User: The target is a Nudix hydrolase domain-containing protein from unclassified Cellulomonas.

Target sequence: MKGTVEGRDRATRVAAYALCVDDGRVLLERWRSPNGPAWTLPGGALQFGEDPPTAVRREVLTRTSLVVEVRDVLGVDSWRASLVPSNRRSASTDTHAIRIVYAGRIVGGLLGDVDAAAERFGWVAVEALPHQLRAELVDSALAWAAVGALR

Starting minibinder: MEESNGNNELVLEISDESLKKVKEAVDKGEEPSIEDFKSRSEYLEFMYAYQLLSAEKNGDPDVDFDRLDILMSELEKDPDFKGPIQPYPPSSS

Computed backbone of the complex, before any changes:
Amino acid sequence: MKGTVEGRDRATRVAAYALCVDDGRVLLERWRSPNGPAWTLPGGALQFGEDPPTAVRREVLTRTSLVVEVRDVLGVDSWRASLVPSNRRSASTDTHAIRIVYAGRIVGGLLGDVDAAAERFGWVAVEALPHQLRAELVDSALAWAAVGALR
Amino acid sequence: MEESNGNNELVLEISDESLKKVKEAVDKGEEPSIEDFKSRSEYLEFMYAYQLLSAEKNGDPDVDFDRLDILMSELEKDPDFKGPIQPYPPSSS
Repeated sequence: MKGTVEGRDRATRVAAYALCVDDGRVLLERWRSPNGPAWTLPGGALQFGEDPPTAVRREVLTRTSLVVEVRDVLGVDSWRASLVPSNRRSASTDTHAIRIVYAGRIVGGLLGDVDAAAERFGWVAVEALPHQLRAELVDSALAWAAVGALR
Repeated sequence: MEESNGNNELVLEISDESLKKVKEAVDKGEEPSIEDFKSRSEYLEFMYAYQLLSAEKNGDPDVDFDRLDILMSELEKDPDFKGPIQPYPPSSS
């Protein structure tokens, strides 16, 4: 049991993601949520001993068949959630994530033919995002990228 | 300044019966369909717990914490959702 304290299941995880913007469009992973299609950044949790850029490259390749060049860190946030059993005798489960977002550039894979991977990802126009269900991290990443451009 | 609306911490109460079912589903890697539930709110709560526990399982590299953000947002919009609970003790804000 990793990170579990007696009476509680606890873990702190690191996850890493890529924000890839090309010609006003952002590469997002498609997720079929309960309320319809939703968008998340490509990425995921680090394996033990794995560097964050390596995790981004692995996750993007596995999920989209695309090769990403990982660039600067755009930002980092944290996120925490708990499941609390109603009887209070069972252990609660606490999850803590540190999320790192990198700027990325797609440099290989299916660059000219995204239709073959359409059910796993899409290039979404940034101006279309306000009308679509998406993770808050997508908005944070775009905001961080805009701040970085002012330097 | 205090972030009192749960921006950094989300707490969901779950029955022991439901928690057992979620853990079994995670162990098998089997997501249920919405038709297995009496309401959309029950399904959303199950899927939230499912994603959360999958995130903790052995460093599963396929877990995407962004999905948890989406599921909570969908739960908060669901008219049958009773709302998250505060950590113990109850919130004073």

Expert: All structures and binding effects here are computed predictions, not experimental findings.

User: The first trial makes E13R and I14A in the binder's strand and I70Y in its third helix. E13 touches target S86, I14 touches L83, and I70 nestles among W31, A38 and L133 to A135. Is predicted binding diminished?

Expert: Yes, diminished. R13 reaches target V84 and R88, A14 loses L83, and Y70 turns toward S33 and P34, leaving L133 to A135. Lost nonpolar contact may explain it.

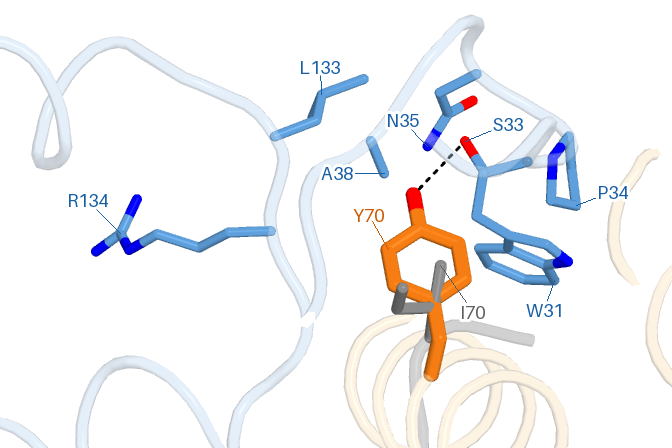
I70Y near target W31, P34 and L133, with the old side chain gray, the new orange and target residues blue. Dashes in these pictures mark polar contacts in a single prediction; the text follows the consensus of the predictions, so the two can differ.

User: Second-helix Y48 grazes target A81, and loop residue V63 grazes G44 and R63. Do Y48E and V63D leave the target bound more firmly than the parent, the best design so far?

Expert: No, less firmly in the prediction. The binder cannot be placed with confidence, so contacts offer no explanation.

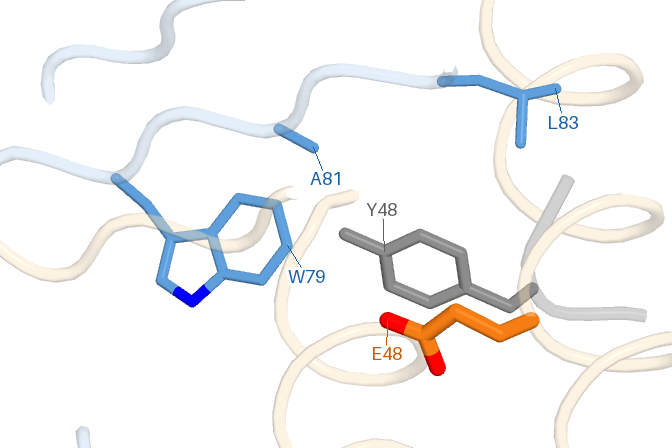
Y48E near target W79, A81 and L83.

User: Could you check whether Y48L, P61T and E74S give the target a stronger partner? Y48 skims target A81, loop residue P61 skims R58, E59 and R63, and third-helix E74 touches N35 and L133.

Expert: No, a roughly equivalent one is predicted. L48 has no lasting contact, T61 brushes target A45, and S74 keeps only N35. These positions seem tolerant.

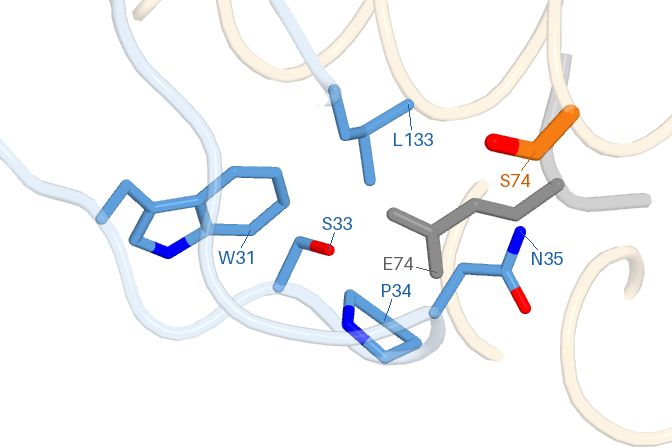
E74S near target N35 and L133.

User: Loop residue D62 brushes target R63. Third-helix D66 touches T40, L41, A135 and L137 and pairs with R99, while E74 meets N35 and L133. Summarise the binding consequence of D62A, D66E and E74R.

Expert: Essentially unaltered predicted binding. A62 makes only glancing contacts. E66 keeps target R99 and hydrogen-bonds to Y17, but R74 sits near the like-charged R134, so gains and losses may cancel.

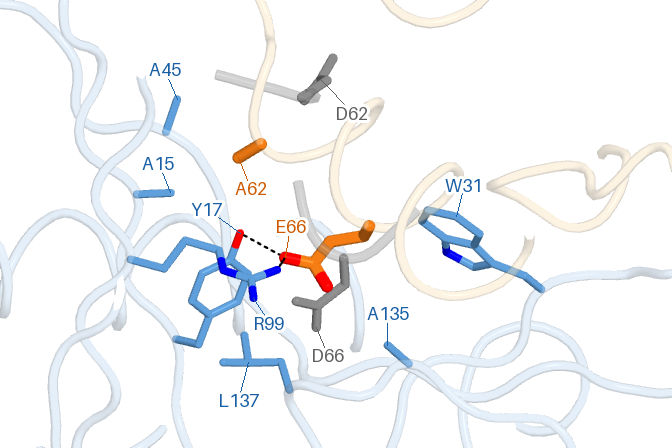
D66E and D62A near target Y17, A45 and R99.

User: Second-helix R40 hydrogen-bonds to target P34 and N35, L52 rests against A81, L83 and T95, and third-helix D64 lies near the like-charged E29. Is binding diminished with R40K, L52Y and D64P?

Expert: No, it is predicted to be undiminished. K40 keeps target N35, P64 removes the repulsion, and Y52 hydrogen-bonds to A81, T93 and T95 but leaves L83. The binder resettles and loses other contacts, perhaps offsetting the gains.

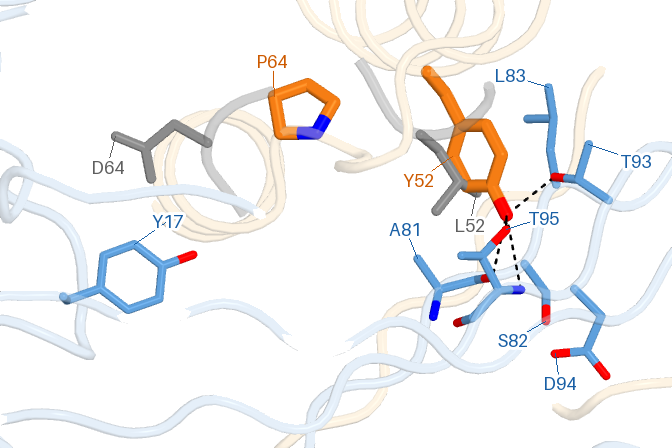
L52Y and D64P, with target Y17, A81, T93 and T95.

User: Third-helix E76 has no persistent target contact. I'm curious whether E76L leaves the target bound more firmly.

Expert: Yes, more firmly in the model, and this becomes the parent. L76 makes no lasting contact either, so the effect is probably indirect. Leucine favors helices, and nearby binder D69 gains target A135 and E136.

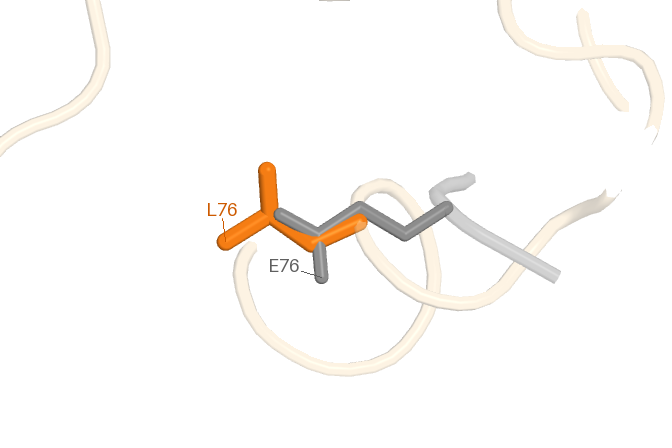
E76L, with no target residue close enough to draw.

User: Would L52I, D62E and S73Q make a stronger partner? L52 touches target A81, L83 and T95, D62 now has no stable contact, and third-helix S73 grazes E136.

Expert: No, a weaker one is predicted. I52 touches target L83 and T93 but loses A81 and T95, E62 stays unengaged, and Q73 bonds to R134's backbone. Isoleucine's branching may fit poorly, though nothing isolates it.

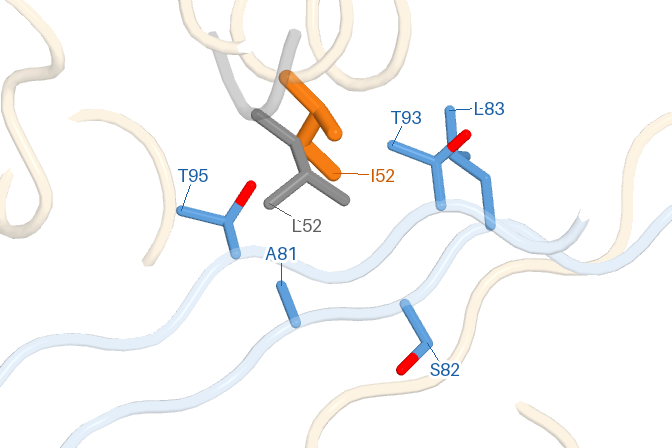
L52I near target A81, L83, T93 and T95.

User: I14 touches target L83 and pairs with the V84 and S86 backbone. In the third helix, D66 touches Y17 and T40, and R67 touches W31. Summarise the effect of I14L, D66E and R67K.

Expert: Reduced predicted binding. K67 keeps target W31 and E66 adds L41, A135 and L137, but L14 loses a hydrogen bond to S86. That loss may contribute.

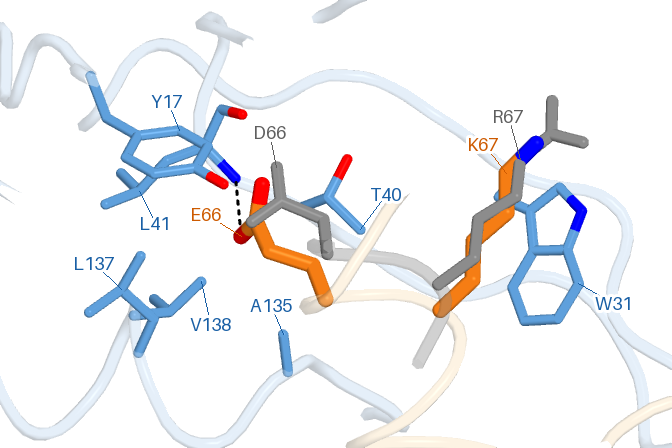
D66E and R67K near target Y17, W31, T40 and L41.

User: Strand residue L10 pairs with the backbone of target R80 and S82, third-helix M72 touches W79, and loop residue Y88 skims R80, V84 and D94. Do L10M, M72L and Y88R diminish binding?

Expert: Yes, the model says so. M10 adds target A81 and binder R88 bonds to target R88's backbone, but L72 loses W79. Methionine's longer reach may matter there.

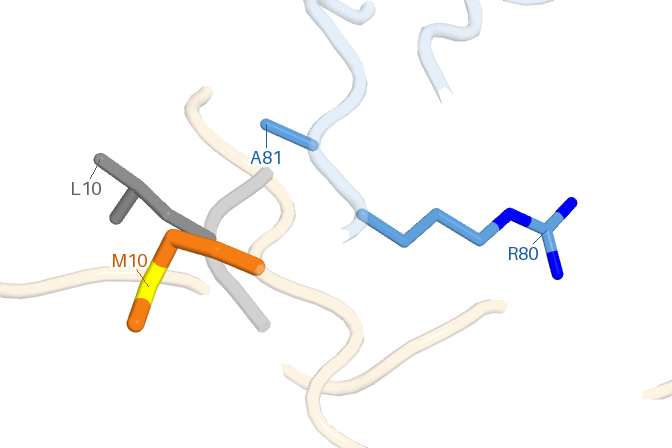
L10M near target R80 and A81.

User: Does I14L alone, where isoleucine meets target L83, V84 and S86, hold the target more firmly?

Expert: No, less firmly by prediction. L14 keeps target L83 and the strand pairing but again loses the extra S86 bond. Isoleucine's branching, well suited to strands, may position the backbone better in this parent.

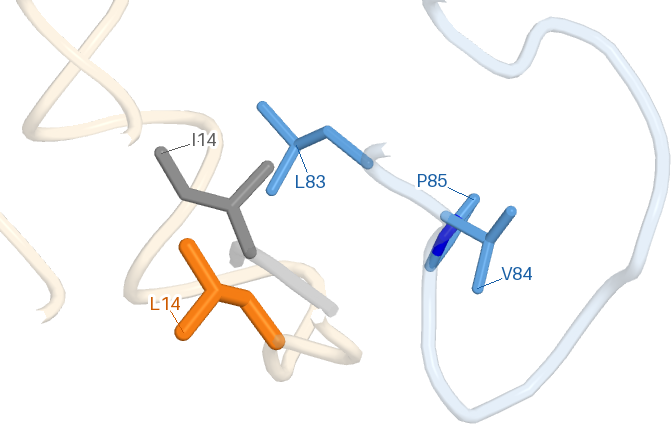
I14L beside target L83, V84 and P85.

User: Loop residue V63 brushes target R13 and A45, and D66 touches Y17 and T40. Could you check whether V63N with D66E gives a stronger partner?

Expert: Yes, a stronger one is predicted, and both are carried forward. N63 hydrogen-bonds to target E29 and L41's backbone, while the longer E66 adds L41, A135 and L137. Asparagine's amide plausibly suits this polar spot, but D66E has given mixed results in other combinations, and neither is isolated.

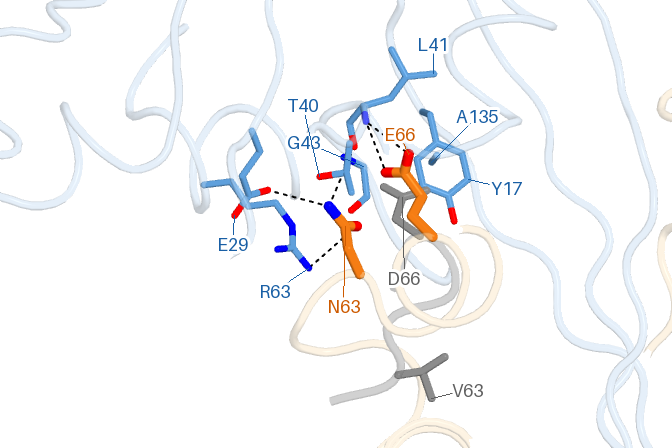
D66E and V63N near target Y17, E29, T40 and L41.

User: In this parent, I14 still meets target L83, V84 and S86. Summarise the consequence of I14L here.

Expert: Reduced binding in the prediction. L14 keeps the strand pairing but loses target L83 and the extra S86 bond, again suggesting a poorer fit.

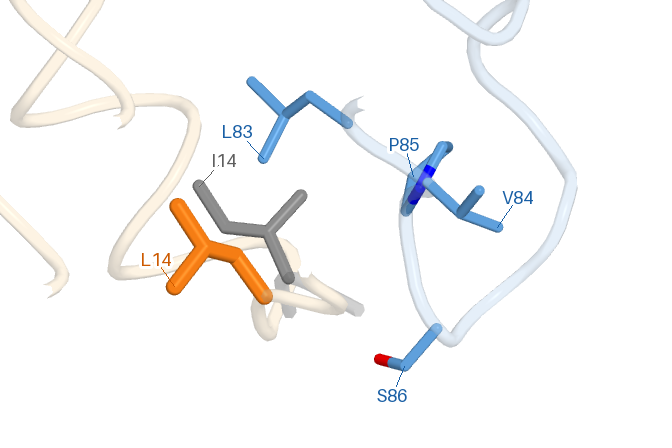
I14L beside target L83 through S86.

User: Third-helix D69 forms a salt bridge with target R99, touches A135, and hydrogen-bonds to the E136 and L137 backbone despite E136's like charge. Does D69H diminish binding?

Expert: Yes, predicted binding falls. H69 retains only target E136. A mostly neutral ring probably cannot replace a carboxylate that serves both arginine and backbone.

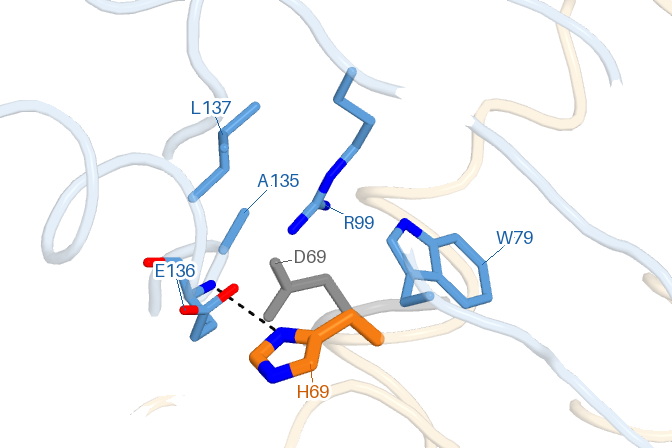
D69H near target R99, E136 and L137.

User: I14 meets target L83, V84 and S86, second-helix A55 bonds through its backbone to R13, and third-helix L68 touches W79. Do I14L, A55I and L68M leave the target bound more firmly?

Expert: Yes, more firmly in the model, and all join the parent. L14 keeps target L83, I55 trades R13 for W79, and M68 stays against W79. Since I14L alone is unfavorable, the gain probably comes from the other two, perhaps through better cover of the tryptophan.

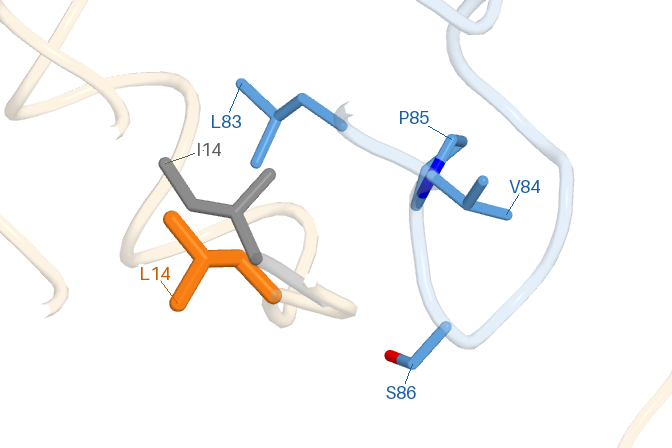
I14L alongside target L83, V84, P85 and S86.

User: Strand residue N8 meets target W79 and R80, first-helix L19 touches L83 and P85, and loop residue I85 has no lasting contact. Would N8K, L19V and I85S give a stronger partner?

Expert: Yes, a stronger one is predicted, and they are kept. K8 adds a salt bridge to target E136, V19 retains both contacts, and S85 stays unengaged. Binder E66 also pairs with target R99. The charge pairs may explain the gain, though no substitution is isolated.

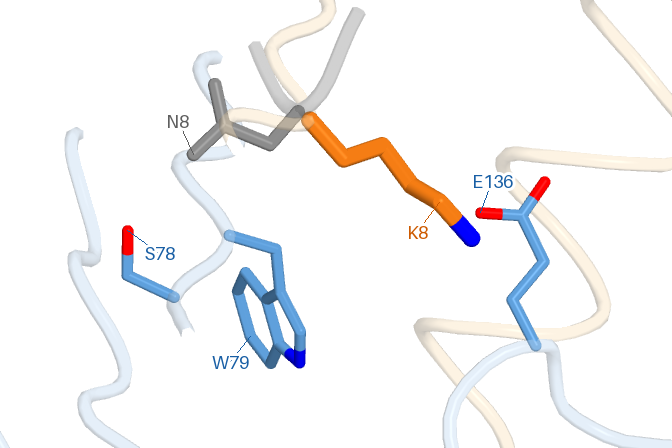
N8K near target S78, W79 and E136.

User: Which design is best overall, and what does this target want?

Expert: This last one, predicted to bind far better than the start, with a confidently modelled interface: MEESNGNKELVLELSDESVKKVKEAVDKGEEPSIEDFKSRSEYLEFMYAYQLLSIEKNGDPDNDFERMDILMSELLKDPDFKGPSQPYPPSSS

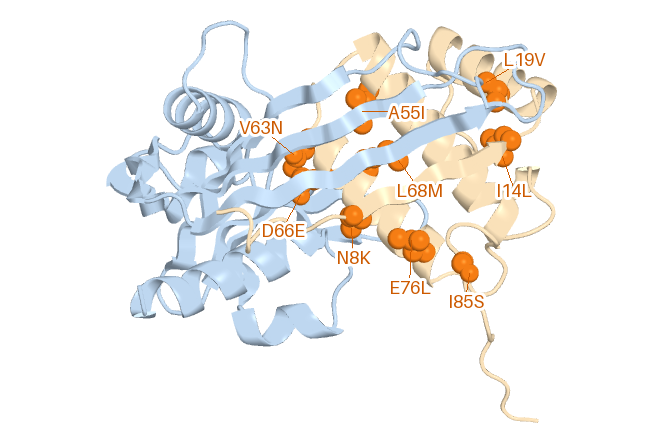
The final complex, target pale blue and binder pale orange, with side chains changed from the start as orange spheres.

The predictions favor a binder strand, positions 8 to 14, pairing with the backbone of target R80 to S86. They favor nonpolar side chains at binder 14, 19, 49, 52 and 53 around target L83, at 65, 68 and 72 against W79, and at 70 and 71 against W31. The favored polar set is acids at binder 66 and 69 for target R99, asparagine at 63 for E29, and lysine at 8 for E136.

They disfavor histidine at binder 69 and I14L on its own. Alanine at 14, acids at 48 and 63, isoleucine at 52, tyrosine at 70 and leucine at 72 are also suspect, but only from combined substitutions.